# A nanobody against a Pab87-related domain: tryptophan and its neighbors

Let's begin with a tryptophan. It sits in a loop of our target, a peptidase S12 Pab87-related C-terminal domain-containing protein from a Gammaproteobacteria bacterium, with hydrophobic and acidic residues nearby. Our binder is a nanobody. Structures and outcomes alike are computed, not measured: every binding verdict rests on a predicted interface.

The target sequence, possibly one domain of the protein: MEQELRAVAKLSAEQLSRFAGAYEMPEYETFNVRVVGDYLEMASGSFDPPMMVLPKGSTEFFSVDDGEIVTFDVEGEEVLGFEVWSLRAERVRQ

The starting nanobody: EVQLVESGGGVVQPGGSLRLSCVASRITGPLPAMAWYRQTPGNQRDWLATITIDNRANYADSVKGRFTVSRDNAKNTVYLQMNSLRPEDTALYYCRDKLRQYWGQGTLVTVSS

Co-folded model of the target and the binder:
Amino acid sequence: MEQELRAVAKLSAEQLSRFAGAYEMPEYETFNVRVVGDYLEMASGSFDPPMMVLPKGSTEFFSVDDGEIVTFDVEGEEVLGFEVWSLRAERVRQ
Amino acid sequence: EVQLVESGGGVVQPGGSLRLSCVASRITGPLPAMAWYRQTPGNQRDWLATITIDNRANYADSVKGRFTVSRDNAKNTVYLQMNSLRPEDTALYYCRDKLRQYWGQGTLVTVSS
């Protein structure tokens, strides 16, 4: 039962593509999110590999490194931002 | 650019305790989520603990109950209290800024009789 709550969800590349883009955390840095196969990579710098996050649900992902949950904020068809580590990033439209 | 400096490592007997510190400098705004890792020769860095800006902590199973991560935001410092140390805890210990993906230089912990 608890193992099912941590299982990787299946999302298509098309379903994942809506999350790709740039996101800005005020006072911090811009994150770049891109699709790699059936998961997302999130990066705010270039000194280590990007954070790999796997789908947990339609809008929730988890980091393979430390298990932290990334929750994307979706309104209708629009992705507005995400939350991770108790901080929020806003989608950049430029 | 952010600098992270770990300290507090040393030689300790099995069953002993150590408190590691990680001091951040050249930052703007509060420290984000911070984490501790360790590395033994020939192996990848292993995640140990993460603490969020609002003091939520998570631990790897191997250290849960023995290690405690904490933070002092006024001092831009994160701590790792290590109790009941074992020879297999011997490693180079690193802190990491999870948001900006920075690493410290590491502090060596040796547990031996």

Numbering is sequential along each chain, with no antibody scheme. That tryptophan is target W85, and binder A33, T52, K98 and L99 all lean on it. Binder Y37, W47, T50 and K98 meet the target's D65 and D66, while binder P30 and P32 meet target Y28.

All substitutions are in the binder. We compare each variant with the baseline, the best design so far.

## CDR3 and the surface around target W85

We look first at K98L/R100Y. The predicted call is greatly reduced binding. Binder K98 forms salt bridges with target D65 and D66 while lying against W85; binder R100 only grazes target E27, Y28 and E29. The variant has no reliable placement on the target. Removing positive charge opposite an acidic surface is a plausible cause, but we cannot separate the substitutions.

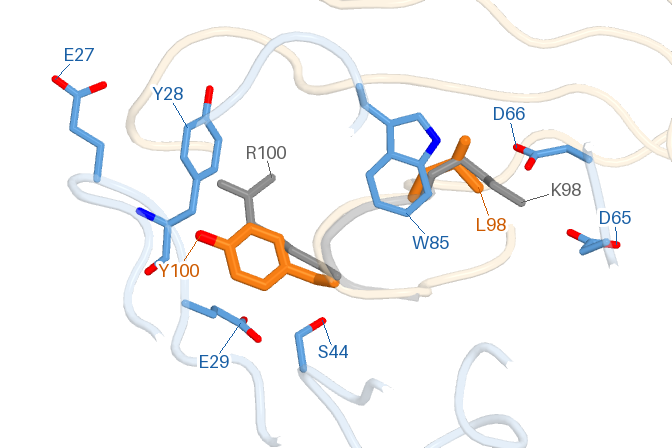
K98L/R100Y laid onto the baseline's pose near target Y28, D65, D66 and W85, with old side chains gray, new ones orange and target residues blue. These views use one predicted model apiece and draw its polar contacts as dashes; some don't hold up in repeat predictions, and the text doesn't count them.

With R100G, the complex is predicted to form less readily. Glycine trades arginine's glancing contacts for a brush with target S46, and binder Y37 stops packing against target D65. Such light contacts explain little, although the lost charge or a floppier CDR3 could matter.

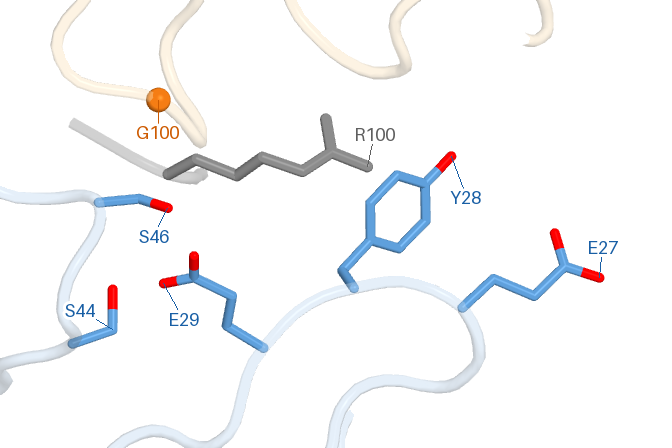
R100G beside target E27, Y28, E29 and S46.

If we introduce L99I, the predicted verdict is improvement. Leucine at this CDR3 position sits among target M25, Y28, F31 and W85, with a backbone hydrogen bond to S44. Isoleucine keeps all of that and also reaches target E29 and L87. The side chains are the same size, so branching closer to the backbone seems to suit this hydrophobic patch. L99I enters the baseline.

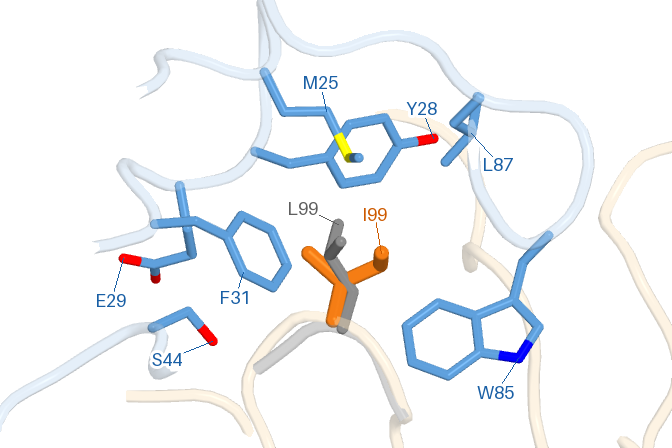
L99I among target M25, Y28, E29, F31, W85 and L87.

Next comes P32Y/K98R, and the prediction is far weaker binding. Binder P32, in CDR1, rests on target Y28, and binder K98 pairs with target D65 and D66. After the change, the model cannot place the nanobody with confidence. Arginine preserves the charge, but both replacements are bulkier, and either might disturb the fit.

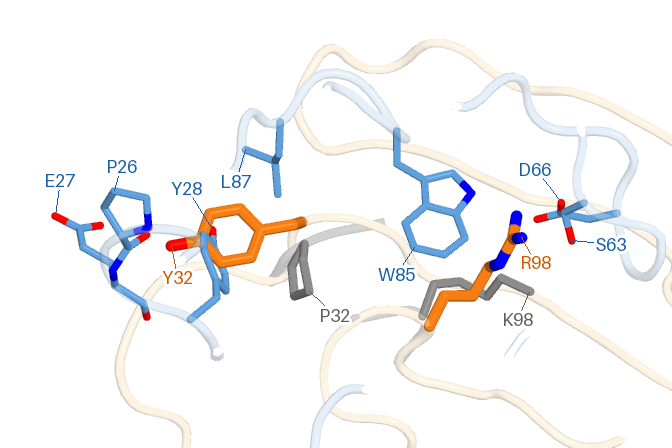
P32Y/K98R laid onto the baseline's pose near target Y28, D66 and W85.

## CDR2 and the acidic edges

With R56W, the modelled complex forms less readily. Binder R56, in CDR2, makes a salt bridge with target E68, whereas tryptophan finds no lasting contact. A large neutral ring is apparently a poor trade for a charge partner.

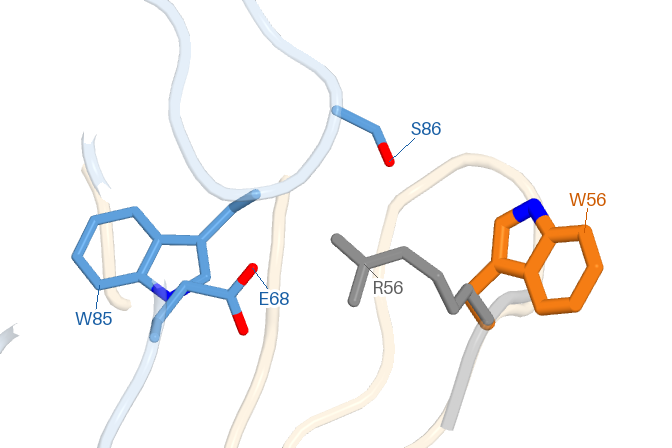
R56W near target E68, W85 and S86.

Introduce T28V/T52I, and the expected verdict is impairment. Binder position 28, in CDR1, loses its faint touch on target E27, while position 52, in CDR2, stays against target W85. Binder R96 and Q101 gain backbone partners on the target, but binder P30 loses its hydrogen bond to target Y28 and I99 leaves target L87. Both substitutions remove a hydroxyl; which one matters is unresolved.

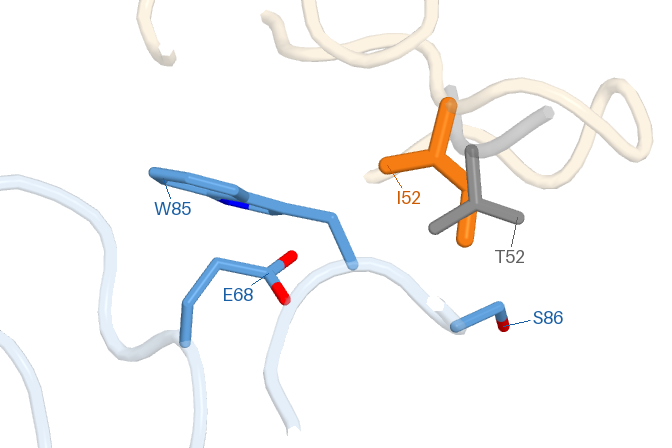
T52I beside target E68, W85 and S86.

Now consider R100N. The predicted call is reduced binding. In the current baseline, binder R100 lies against target Y28 and E29. Asparagine stays on E29 and hydrogen-bonds to its backbone, but gives up Y28. Taken with the glycine result, this suggests that a long, positive side chain suits this acidic edge.

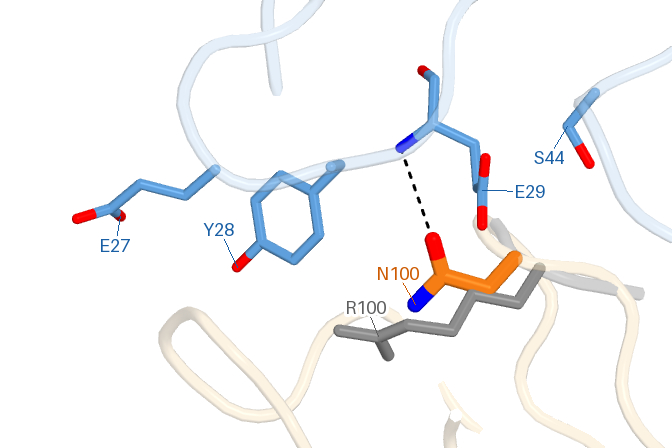
R100N beside target E27, Y28 and E29.

## CDR1 along target Y28 and L87

With G29S/A33P, the complex is predicted to form more readily. Binder G29 has no stable contact, whereas serine settles against target Y28. Proline at 33 keeps alanine's contact with target W85 and adds L87. Binder P30 now packs against target E27 and Y28, and I53 meets target L87 as I99 lets go of it. Both substitutions restrict the backbone, perhaps holding CDR1 in a useful shape. We carry both forward.

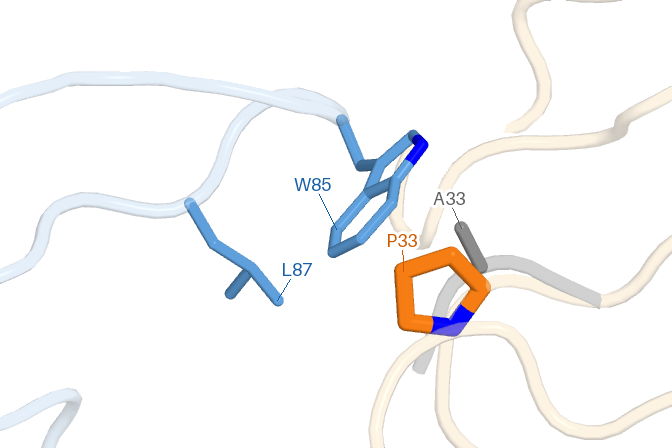
A33P beside target W85 and L87.

If we introduce P33A/N55I, the predicted verdict is severe impairment. Back at alanine, binder position 33 holds target W85 but loses L87, which binder P32 picks up. Binder S29 and P30 lose their packing along target E27 and Y28. Position 55, in CDR2, makes no consistent contact in either form. A loosened CDR1 would fit, though N55I may contribute indirectly.

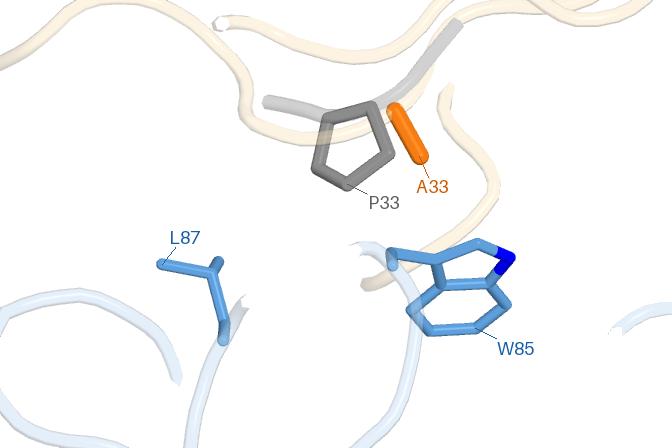
P33A beside target W85 and L87.

We turn to P33A/I53V, where the prediction is weaker binding. Binder position 33 again loses target L87, and the shorter valine at 53, in CDR2, merely skims it. Binder I99 regains L87 and S29 hydrogen-bonds to the backbone of target E27, but P30 loses its packing and R100 loses a salt bridge to target E29. Both variants that remove this proline unseat P30, which suggests a shaping role without isolating it.

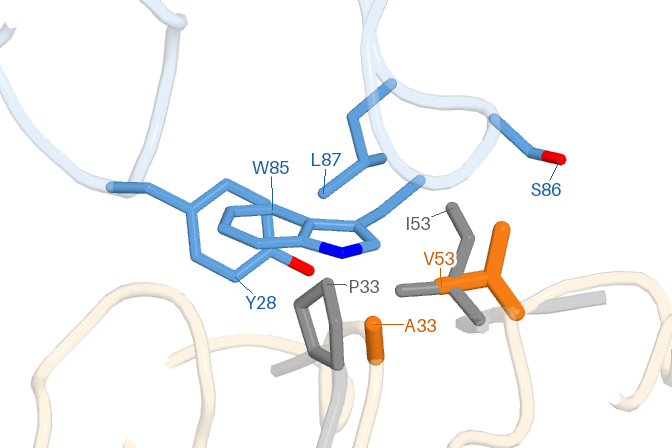
P33A/I53V near target Y28, W85, S86 and L87.

## The acidic stretch and the rim of the site

With N58R/Y102V, the modelled complex forms more readily. Binder N58, in CDR2, offers a hydrogen bond to target E68. Arginine forms salt bridges with both D66 and E68, packs against E68 and hydrogen-bonds to the D66 backbone. Binder position 102, in CDR3, has no regular contact before or after. Charge pairing is the likelier explanation, though neither substitution is tested alone. Both join the baseline.

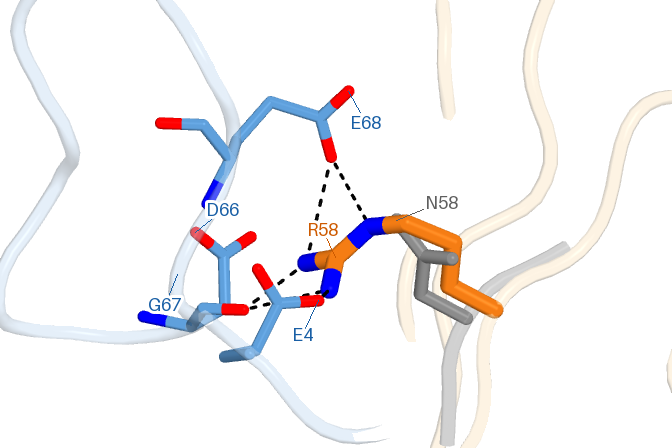
N58R near target D66, G67 and E68.

Introduce S29R/L31V, both in CDR1, and the expected verdict is strong impairment. Arginine loses serine's contact with target Y28 and finds no stable replacement. Valine at 31 gains a backbone hydrogen bond to Y28, which leucine only brushed, but binder P32 comes away from that tyrosine. Close packing here may be worth more than the added bond.

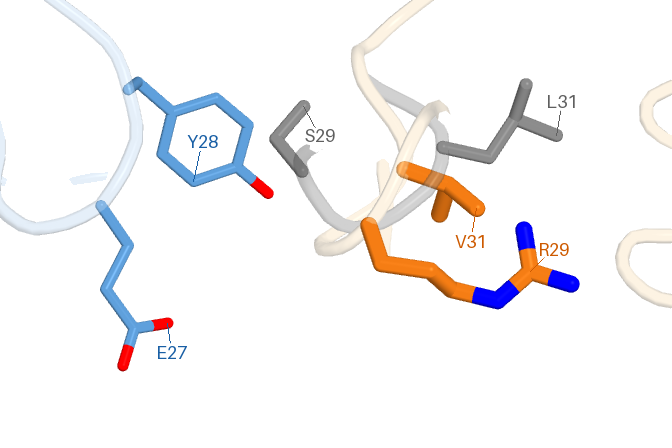
S29R/L31V beside target E27 and Y28.

## Packing and charge across the three CDRs

Now we look at I53F/I99V. The predicted call is reduced binding. Phenylalanine at 53 loses isoleucine's contact with target L87, and neighboring binder D54 loses its hydrogen bond to target S86. Valine at 99 keeps isoleucine's partners, and binder P30 regains its backbone bond to target Y28. The visible losses point toward CDR2, although valine could also fill its patch less snugly.

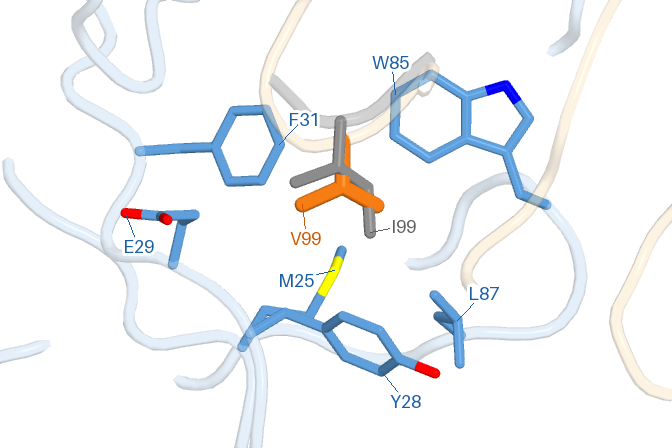
I99V among target M25, Y28, F31 and W85.

With K98I/I99F, the complex is predicted to form far less readily. The baseline's salt bridges to target D65 and D66 and its packing around target F31 and W85 give way to no dependable arrangement at all. Isoleucine cannot pair with the aspartates, and phenylalanine may crowd the hydrophobic patch. Either could be responsible.

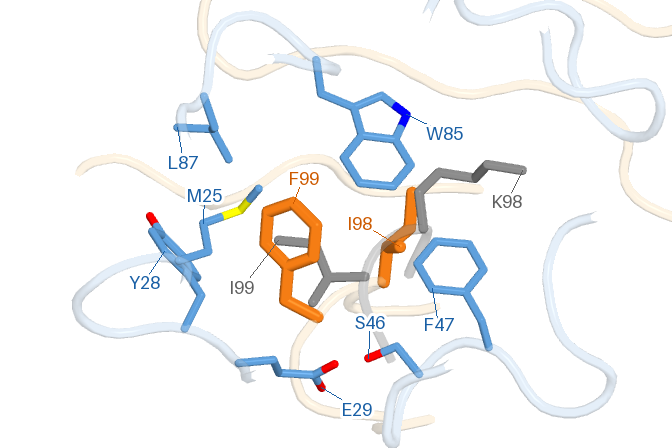
K98I/I99F near target M25, Y28, W85 and L87.

If we introduce T52L/I99A, the predicted verdict is major impairment. Leucine at 52 still touches target W85. Alanine at 99 retains only target Y28, losing M25, E29, F31, W85 and the backbone bond to S44. Binder S29 and P30 also lose their packing, while R100 gains target Y28 and W103 bonds to target D48. An underfilled hydrophobic patch is the natural reading, though T52L may share the blame.

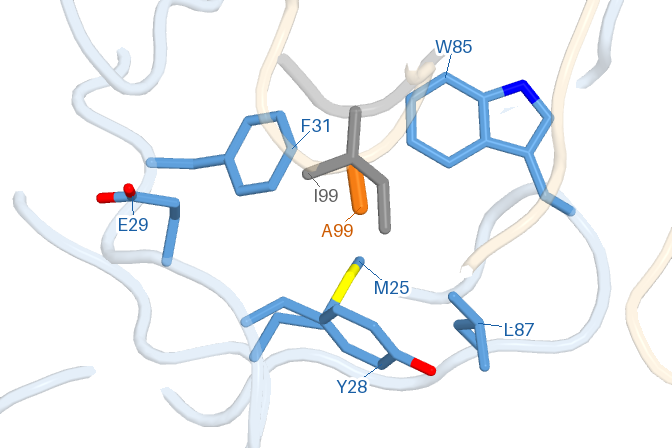
I99A among target M25, Y28, F31 and W85.

Take P32N on its own: the prediction is much weaker binding. Asparagine still meets target Y28, and binder R58 gains a bond to the backbone of target G67. But binder S29 loses target Y28, P30 loses target E27, and I99 loses target M25. Because these losses fall on other residues, I infer that proline helps organize the loop and its seating.

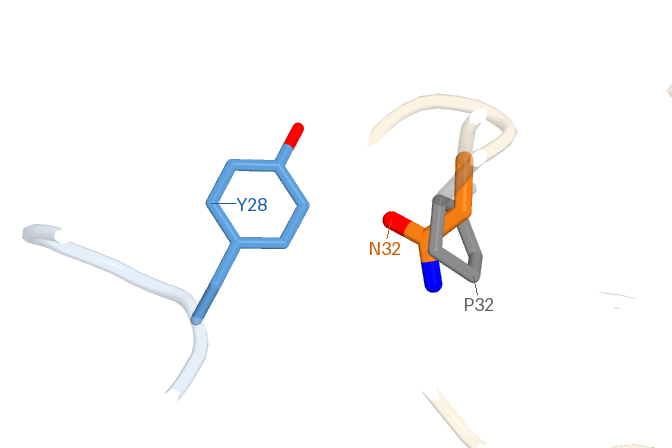
P32N beside target Y28.

With T50D/R100Y, the modelled complex forms far less readily. Binder T50, in CDR2, lightly touches target D66, E68 and W85; aspartate puts a negative charge close to those acids. Tyrosine at 100 still lies against target E29 but cannot keep arginine's salt bridge. Binder Y37 and K98 both lose target D65, and K98 picks up target E68, among other new contacts. Repulsion and lost attraction probably both contribute.

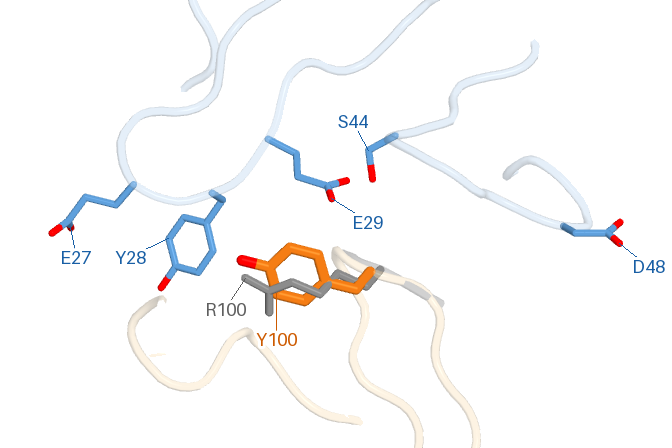
R100Y near target E27, Y28 and E29.

## What this target wants

The best design overall carries G29S, A33P, N58R, L99I and Y102V. It is predicted to bind far better than the starting nanobody, and its interface is modelled with confidence.

Its sequence: EVQLVESGGGVVQPGGSLRLSCVASRITSPLPPMAWYRQTPGNQRDWLATITIDNRARYADSVKGRFTVSRDNAKNTVYLQMNSLRPEDTALYYCRDKIRQVWGQGTLVTVSS

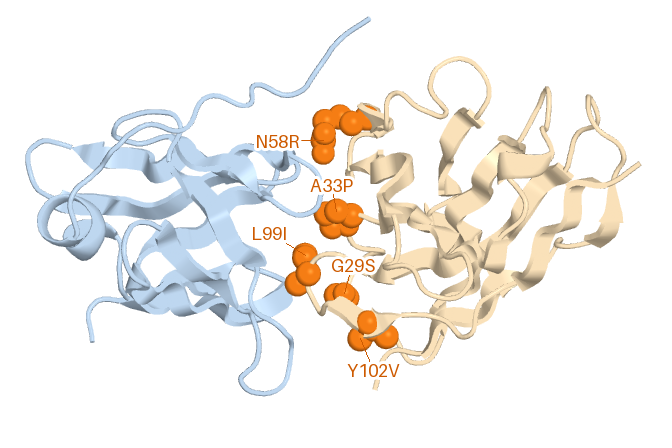
The whole final complex, with the target pale blue, the binder pale orange and side chains that differ from the start as orange spheres.

The predictions favor a medium-sized, branched hydrophobic residue at binder position 99, with isoleucine fitting best among target M25, Y28, F31 and W85. Around it, they favor keeping binder T52 against target W85, I53 against target L87, and D54 bonded to target S86, though the evidence there comes from paired substitutions.

In CDR1, they favor compact, conformationally restricted residues: binder S29, P30 and P32 along target Y28, and P33 against target W85 and L87. The case for P32 is the most direct.

Opposite the target's acids, they favor long, positive side chains: binder K98 for D65 and D66, R58 for D66 and E68, R56 for E68, and R100 for E29. Binder R96 and framework residues Y37 and W47 also meet the target's aspartate pair. Every variant that replaces K98 fares far worse in the predictions, even with arginine, though each carries another substitution.

On this computed evidence, avoid neutralizing those positive residues, placing an acid at binder position 50, adding bulk along target Y28, or swapping position 99 for something very small or aromatic.